The target was a DUF4258 domain-containing protein from Chlorobiaceae.

Target sequence: MLILTRHCKEMLEQRNIVETLVYSAVEKPDKVENHDDGTRHYLKKIDNNNKWLRIIVNVQEDPNKAVTAFFDRRLRKKV

Starting antibody Fv, numbered sequentially along each chain: VH: EVQLVESGGGLVQPGGSLRLSCAASGFDFEDSFMSWVRQAPGKGPEWVANIEDDGEDKHYVDSVKGRFTISRDNAKNSLYLQMNSLRAEDTAVYYCARQDKAFMKFEYWGQGTLVTVSS VL: DIQMTQSPSSLSASVGDRVTVTCRASEFIDNELNWYQQKPGKAPKVLIYAASRLASGVPSRFSGSGSGTDFTLTISSLQPEDFATYYCQQYYKYPWTFGQGTKLEIK

Co-folded model of the target and the binder:
């Protein structure tokens, strides 16, 4: 089960990212990165624009917490 | 090897302006969130502003909104703070800091540059 | 804005003592709190993140606990190099805010 922190929800609103997209990207990601700080990054390629949505999740808590989400511009540059 | 070096501090009269600079090295600056944090003498730190990696998303503490502008130049690995309409309460050491994306912690700090606003 | 109130403002302790420092948030912040150590003339250094997680390279004698509004930083066996001022910082919502600090003096 995944919950979103208050900061995450505020950033989704500011960035016009729909919450259901965050849940679907965590459920069916295109890439997953495990980081040493206890986070897991879920990456989902979004149709049309070679955009990559990155969801940063604190996985050392139960339930897991999505702490932020954004379109990762660095991955777009690779294309 | 991470280095953050602030410059541009000094003495300025109330109502004046200063531009602070921070030269970054030893990490991927263009992939980093950056902040300015200040500390008045004898006081705790105060977060002032941050800027995300592409320079689009910026946030400010209310006391500086409309007076201070944070910016970055990723080609020069540099962070800036334009400070206008300075007040005595802006007197502090100003630190450049790299902000963590997950836990909003300030892992790397420069040594700071002193700004004194006084008649 | 979320106010962070630390107590005590200062304390003295001896090498080997167990020391606790508290931080209280003016509203619920879950566990979204970091602790910093600052020595004179230096920038702060992060010790603890997410209320209880030890930052890289920080000695294991440091620990953090708490959730909601009440948090503690503990040093289990005080060392001479732990003379410093300690700050908490919340990241629950903007603006990020720090406590006013606790100054720890070694006898």
């Amino acid at each position: 089960m995944l919950i979103l922190t208050r900061h995450c929800k505020e950033m989704l609103e500011q960035r016009n990212i729909v919450e259901t997209l965050v849940y679907s990207a965590v459920e069916k990601p295109d890439k997953v990165e495990n980081h040493d700080d206890g986070t897991r990054h879920y990456l989902k390629k979004i149709d049309n624009n070679n955009k990559w949505l990155r969801i940063i999740v604190n996985v050392q808590e139960d339930p897991n917490k999505a702490v932020t989400a954004f379109f990762d511009r660095r991955l777009r540059k690779k294309v | 090897e991470v280095q953050l070096v602030e410059s541009g501090g000094g003495l300025v009269q109330p109502g004046g302006s200063l531009r602070l600079s921070c030269a970054a090295s030893g990490f991927d600056f263009e992939d980093s969130f950056m902040s300015w944090v200040r500390q008045a003498p004898g006081k705790g730190p105060e977060w002032v502003a941050n800027i995300e990696d592409d320079g689009e998303d910026k946030h400010y503490v209310d006391s500086v909104k409309g007076r201070f502008t944070i910016s970055r130049d990723n080609a020069k690995n540099s962070l800036y703070l334009q400070m206008n309409s300075l007040r005595a309460e802006d007197t502090a050491v100003y630190y450049c800091a790299r902000q963590d994306k997950a836990f909003m912690k300030f892992e790397y700090w420069g040594q700071g540059t002193l700004v004194t606003v006084s008649s | 804005d979320i106010q962070m109130t630390q107590s005590p403002s200062s304390l003295s302790a001896s090498v080997g003592d167990r020391v606790t420092v508290t931080c209280r948030a003016s509203e619920f912040i879950d566990n979204e709190l970091n602790w910093y150590q600052q020595k004179p003339g230096k920038a702060p250094k992060v010790l603890i993140y997410a209320a209880s997680r030890l930052a890289s390279g920080v000695p294991s004698r440091f620990s953090g606990s708490g959730s909601g509004t009440d948090f503690t930083l503990t040093i289990s066996s005080l060392q001479p190099e732990d003379f410093a001022t300690y700050y908490c910082q919340q990241y629950y919502k903007y603006p990020w805010t720090f406590g006013q600090g606790t100054k720890l003096e070694i006898k």

All structures and binding effects described here were computed, not measured.

## Variant 1: VL R53V

VL R53V was a predicted loss for binding. In CDR-L2, Arg53 had hydrogen-bonded to the backbone of target Asp37 and to target Gln60, against which it also packed. The valine variant could not be placed reliably, so the cause remained uncertain. The starting design stayed as the current lead.

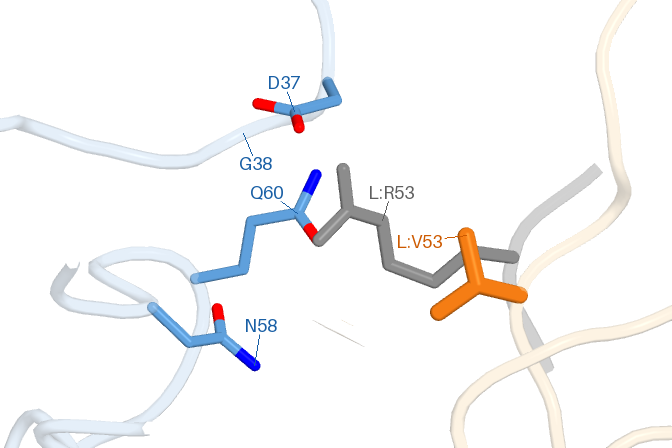
VL R53V, with the old side chain in gray, the new one in orange, and target Asp37, Gly38, Asn58 and Gln60 in blue. The close-ups each come from a single predicted structure, whose polar contacts are dashed; the text follows the consensus of the predictions, so the two can differ.

## Variant 2: VL Y49H

Relative to the current lead, VL Y49H seemed to favor complex formation in the model and was carried forward. Framework Tyr49 had hydrogen-bonded to the backbone of target Asp37, whereas histidine made no persistent contact.

The binder shifted, forming a salt bridge from VH Asp53 to target Arg74 and a hydrogen bond from the VH Ala102 backbone to target Asn58. VH Asp31 left the like-charged target Asp72 and bonded to target His35. These distant changes may have outweighed some lost packing on target Arg73 and Arg74.

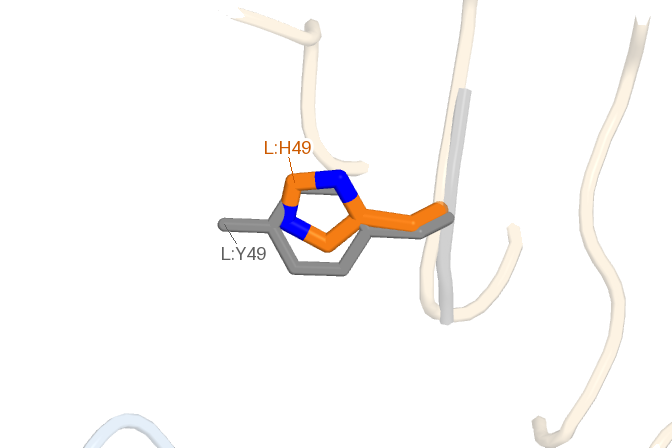
VL Y49H, with the old binder laid onto the new pose and no target residue near enough to draw.

## Variant 3: VL K93S

VL K93S appeared to improve predicted binding and was kept. In CDR-L3, Lys93 had held a positive charge close to target Arg6. Serine removed that charge and hydrogen-bonded to target Glu10, and either change could have helped. Elsewhere, VH Asp31 traded its bond to target His35 for a salt bridge with target Arg74.

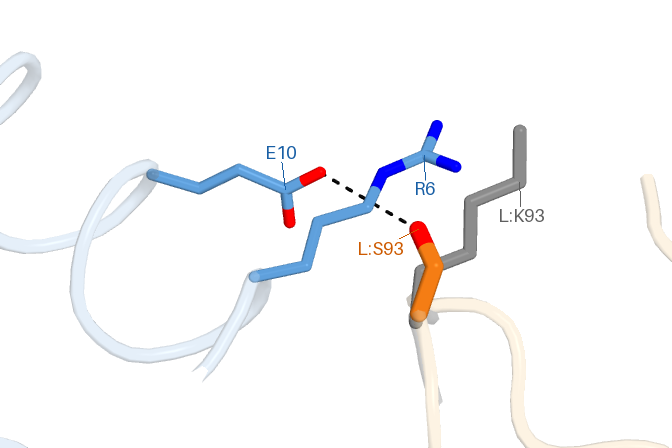
VL K93S with target Arg6 and Glu10.

## Variant 4: VH A102H

Predicted binding after VH A102H was sharply reduced, and the substitution was dropped. In CDR-H3, Ala102 had rested against target Asn58 and hydrogen-bonded to it through the backbone. An imidazole ring may have been too bulky there, but no dependable structure was available to confirm this.

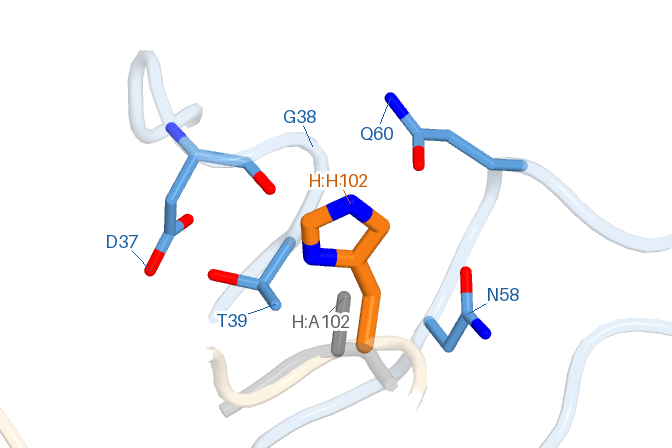
VH A102H with target Asp37, Gly38, Thr39, Asn58 and Gln60.

## Variant 5: VH F33W

Introduced into the binder, VH F33W gave an improved computed affinity and joined the current lead. In CDR-H1, Phe33 had only grazed target Ile56 and Thr68. Tryptophan packed against Thr68, suggesting that its larger ring reached across a gap. VH Met104 also gained packing on target Val67.

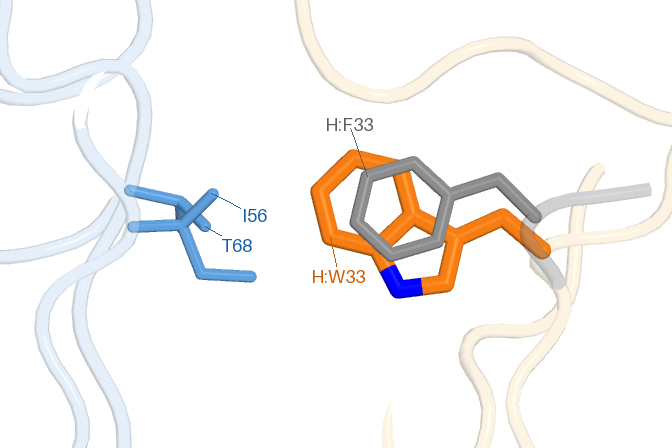
VH F33W with target Ile56 and Thr68.

## Variant 6: VH D31L and VL Y94M

VH D31L with VL Y94M was worth a look, because the pair improved predicted binding. Both were kept. In CDR-H1, Leu31 gave up the aspartate's salt bridge to target Arg74 and found no lasting partner. In CDR-L3, Met94 retained the tyrosine's packing on target His7 but not on Met11.

Meanwhile, VH Trp33 settled against target Ile56, and VH Asp54 against target Arg74. The benefit may therefore have been indirect, and neither substitution could be credited alone.

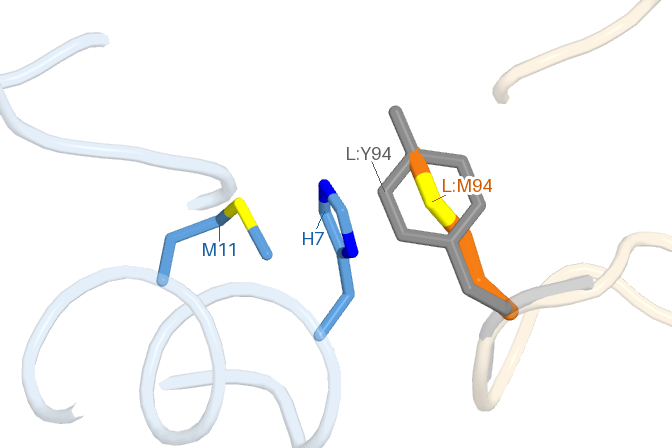
VL Y94M with target His7 and Met11.

## Variant 7: VL N31S

VL N31S was a large predicted loss for binding and was discarded. In CDR-L1, Asn31 had hydrogen-bonded to target Glu61 and Lys65. Serine merely brushed Glu61, probably being too short to replace the amide. VH Trp33 also moved from target Ile56 and Thr68 to Phe70.

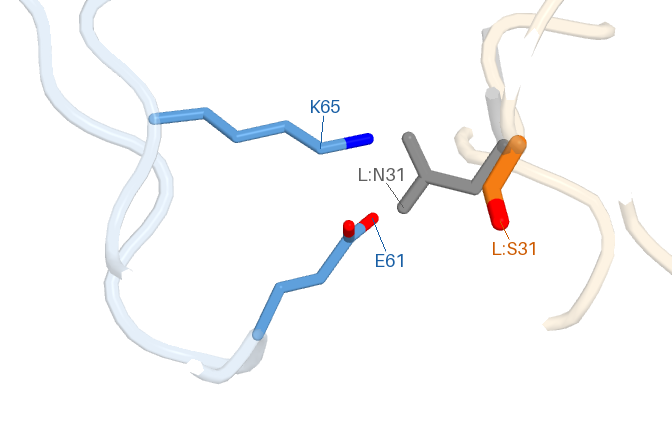
VL N31S with target Glu61 and Lys65, the old binder laid onto the new pose.

## Variant 8: VH F103I

Relative to the current lead, VH F103I seemed to strongly disfavor the modelled complex and was not kept. In CDR-H3, Phe103 had lain against target Asn58, Gln60 and Glu61, while isoleucine scarcely reached Asn58. The flat ring apparently covered a surface that a smaller, branched side chain could not.

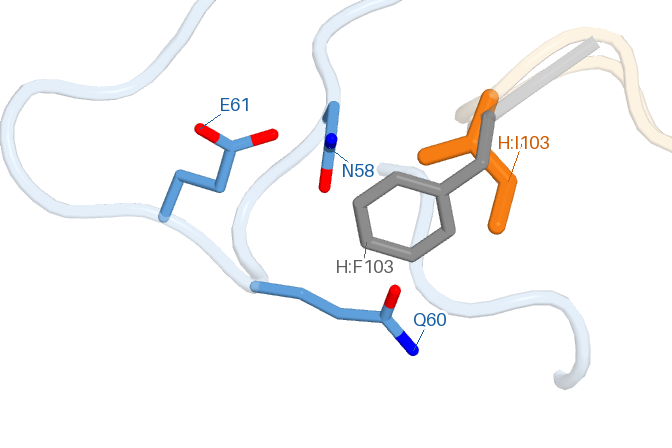
VH F103I with target Asn58, Gln60 and Glu61.

## Variant 9: VL R53Y

VL R53Y appeared to impair predicted binding severely and was set aside. Tyrosine preserved the arginine's hydrogen bond to the target Gln60 backbone and added packing, so local contacts did not explain the result. The cost may have arisen elsewhere, as VH Trp33 left target Ile56 and Thr68, and VH Asp53 lost its salt bridge to target Arg74.

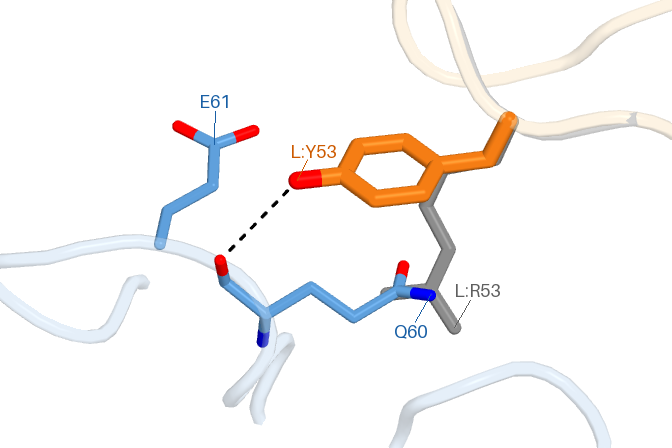
VL R53Y with target Gln60 and Glu61, the old binder laid onto the new pose.

## Variant 10: VL Y92D

Predicted binding after VL Y92D was, tentatively, unchanged, and Tyr92 stayed in CDR-L3. Like tyrosine, aspartate packed against target Arg6 and shared a backbone-to-backbone hydrogen bond with target His7. It added a salt bridge to Arg6, as did VL Glu27, without evident benefit.

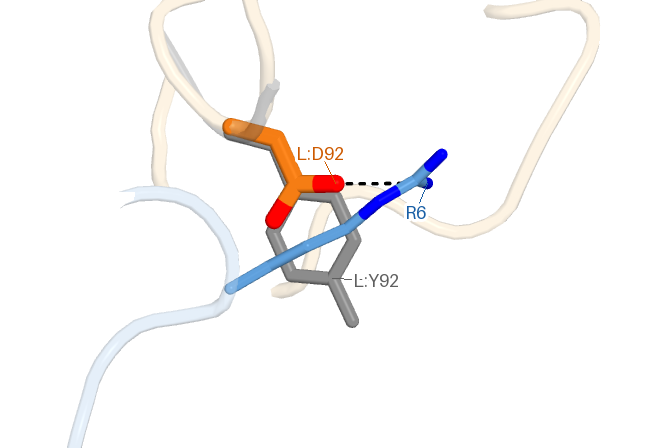
VL Y92D with target Arg6.

## Variant 11: VL E32M

Introduced into CDR-L1, VL E32M compromised the computed affinity and was rejected. Glu32 had formed a salt bridge with target Lys65, whereas methionine leaned on target Thr5. The new packing apparently did not repay the lost charge pairing.

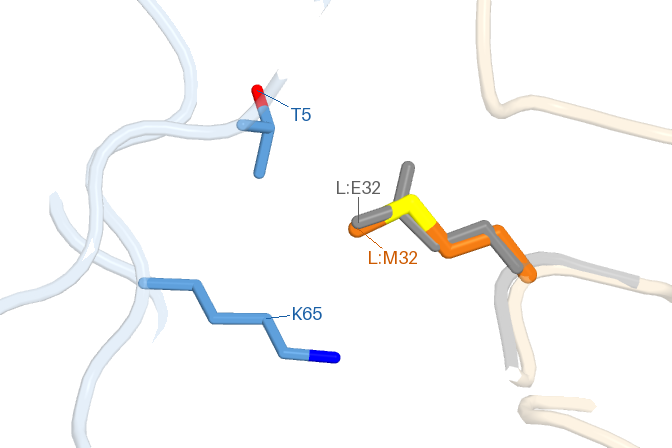
VL E32M with target Thr5 and Lys65.

## Variant 12: VH D53E and VL R53G

VH D53E with VL R53G merited a look, because predicted binding hardly moved. Neither was adopted. In CDR-H2, glutamate maintained the salt bridge to target Arg74, while the VL glycine lost the hydrogen bond to the target Gln60 backbone. That bond seemed dispensable, unless one substitution had offset the other.

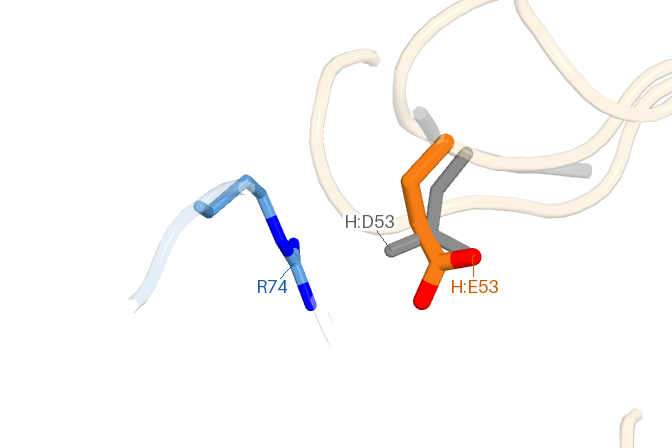
VH D53E with target Arg74.

## Variant 13: VH E56K

VH E56K was a heavy loss for modelled binding and was dropped. In CDR-H2, Glu56 had packed against target Arg73 and formed a salt bridge with it. Lysine held no stable contact, and VH Asp54 lost its packing on target Arg74. A positive charge probably suited this arginine-rich patch poorly.

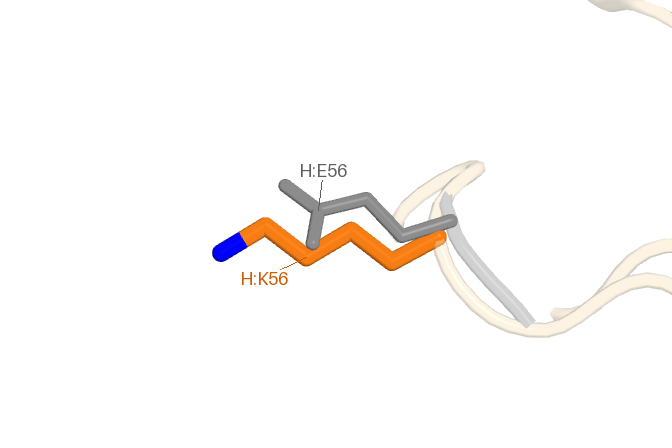
VH E56K, with the old binder laid onto the new pose and no target residue near enough to draw.

## Variant 14: VH D53E

Relative to the current lead, VH D53E alone seemed to leave predicted complex formation unaffected, and Asp53 was retained. Either acid paired with target Arg74, so side-chain length appeared to matter little. This also suggested that VL R53G had been roughly neutral in variant 12.

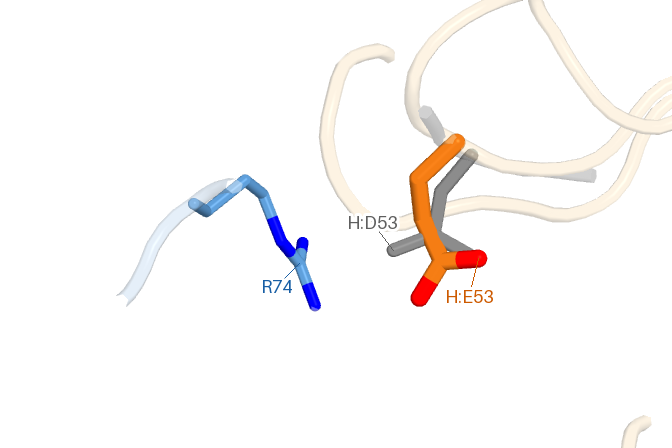
VH D53E with target Arg74.

## Variant 15: VH W33T

VH W33T appeared to impair computed binding and was not carried forward. Threonine lost the tryptophan's packing on target Ile56 and Thr68, again suggesting that a large ring was needed to reach them. Salt bridges rearranged too, with VH Asp53 switching from target Arg74 to Arg73, and VH Glu56 releasing Arg73.

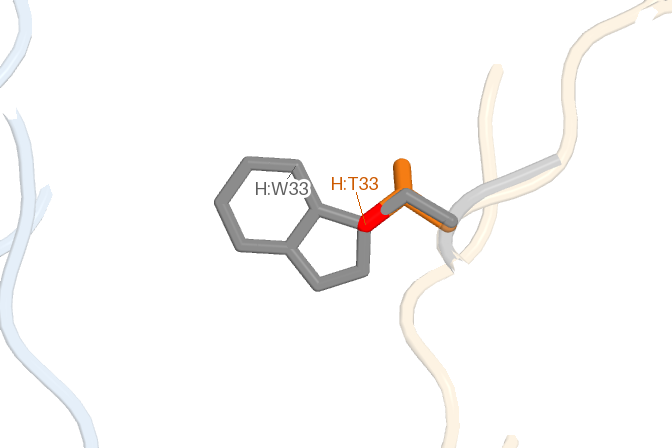
VH W33T, with the old binder laid onto the new pose and no target residue near enough to draw.

## Variant 16: VL D30A and VL Y92W

Modelled binding after VL D30A with VL Y92W was about the same, and the current lead stood. In CDR-L1, alanine removed a salt bridge to target Lys65. Trp92 reproduced the tyrosine's packing on target Arg6 and its backbone bond with target His7. The salt bridge seemed expendable, although compensation between the substitutions could not be excluded.

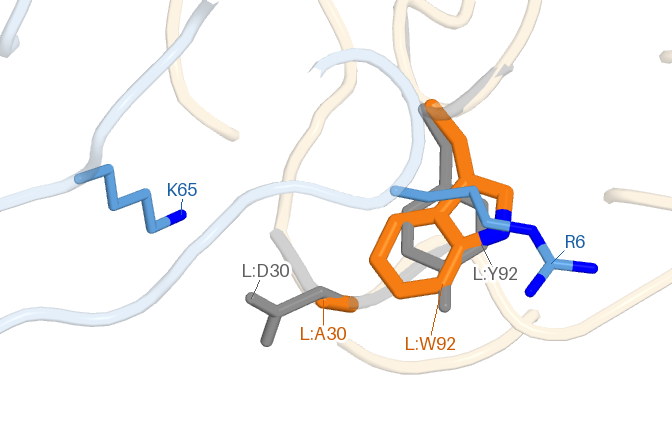
VL Y92W and VL D30A with target Arg6 and Lys65.

## Variant 17: VL E32D and VL M94N

Introduced together, VL E32D and VL M94N gave a much weaker predicted affinity, and both were discarded. Asp32 kept the salt bridge to target Lys65, but Asn94 lost the methionine's packing on target His7 and only skimmed Glu10. VH Trp33 also slipped off target Ile56. Lost packing was a plausible cause, though neither substitution was tested alone.

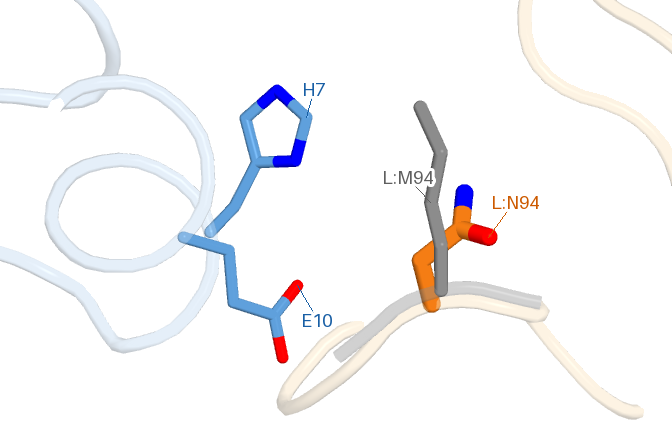
VL M94N with target His7 and Glu10.

## Variant 18: VL Y92F

VL Y92F was worth noting, because it left predicted binding essentially unmoved. It was not adopted. Phenylalanine kept the packing on target Arg6 and the backbone bond with target His7. Every residue tried here had done so, which probably explained the position's tolerance.

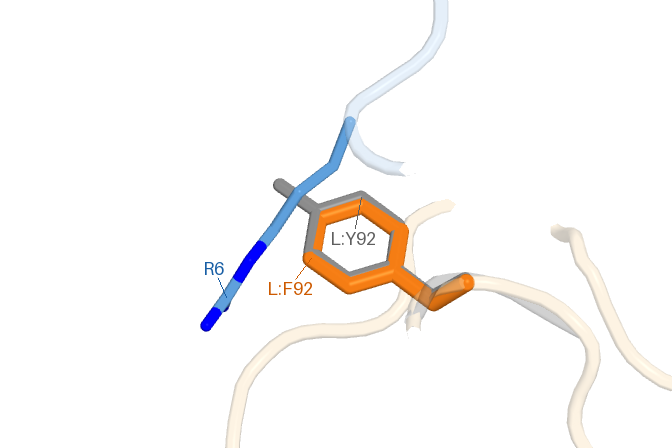
VL Y92F with target Arg6.

## What the predictions favored

The best design was variant 6, carrying VH D31L and F33W with VL Y49H, K93S and Y94M. Its interface was modelled with confidence, and it was predicted to bind far better than the starting Fv.

Final sequence: VH: EVQLVESGGGLVQPGGSLRLSCAASGFDFELSWMSWVRQAPGKGPEWVANIEDDGEDKHYVDSVKGRFTISRDNAKNSLYLQMNSLRAEDTAVYYCARQDKAFMKFEYWGQGTLVTVSS VL: DIQMTQSPSSLSASVGDRVTVTCRASEFIDNELNWYQQKPGKAPKVLIHAASRLASGVPSRFSGSGSGTDFTLTISSLQPEDFATYYCQQYYSMPWTFGQGTKLEIK

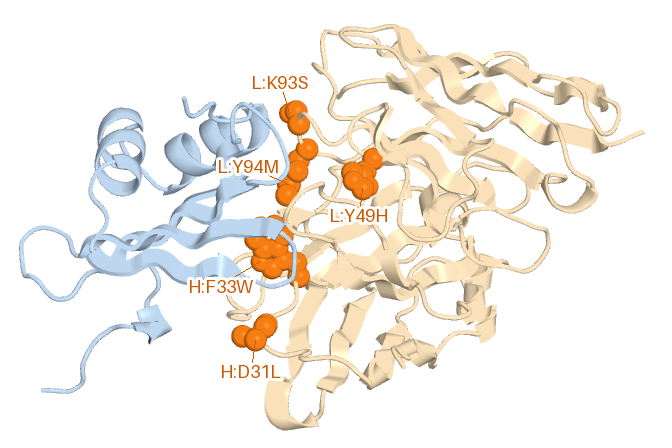
The whole final complex, with the target in pale blue, the binder in pale orange, and side chains that differ from the start as orange spheres.

The predictions favored acidic side chains facing the target's basic residues: VH Glu56 at Arg73, either acid at VH position 53 for Arg74, and VL Glu32 at Lys65. VH Glu52 and Asp57 paired with target Arg15 but were never varied. Neutral hydrogen-bonding groups suited two other sites, with VL Asn31 reaching target Glu61 and Lys65, and VL Ser93 meeting target Glu10.

For packing, they favored large aromatic rings, with VH Trp33 on target Ile56 and Thr68, and VH Phe103 across target Asn58, Gln60 and Glu61. A small VH Ala102 beside target Asn58 and a nonpolar VL Met94 on target His7 also appeared suitable, though the evidence for Met94 came only from paired substitutions. VL position 92 accepted aromatic or acidic residues alike.

The changes to avoid were lysine facing target Arg6 or Arg73, smaller side chains at VH 33, VH 103 or VL 31, loss of the acid at VL 32, histidine at VH 102, and valine or tyrosine at VL 53.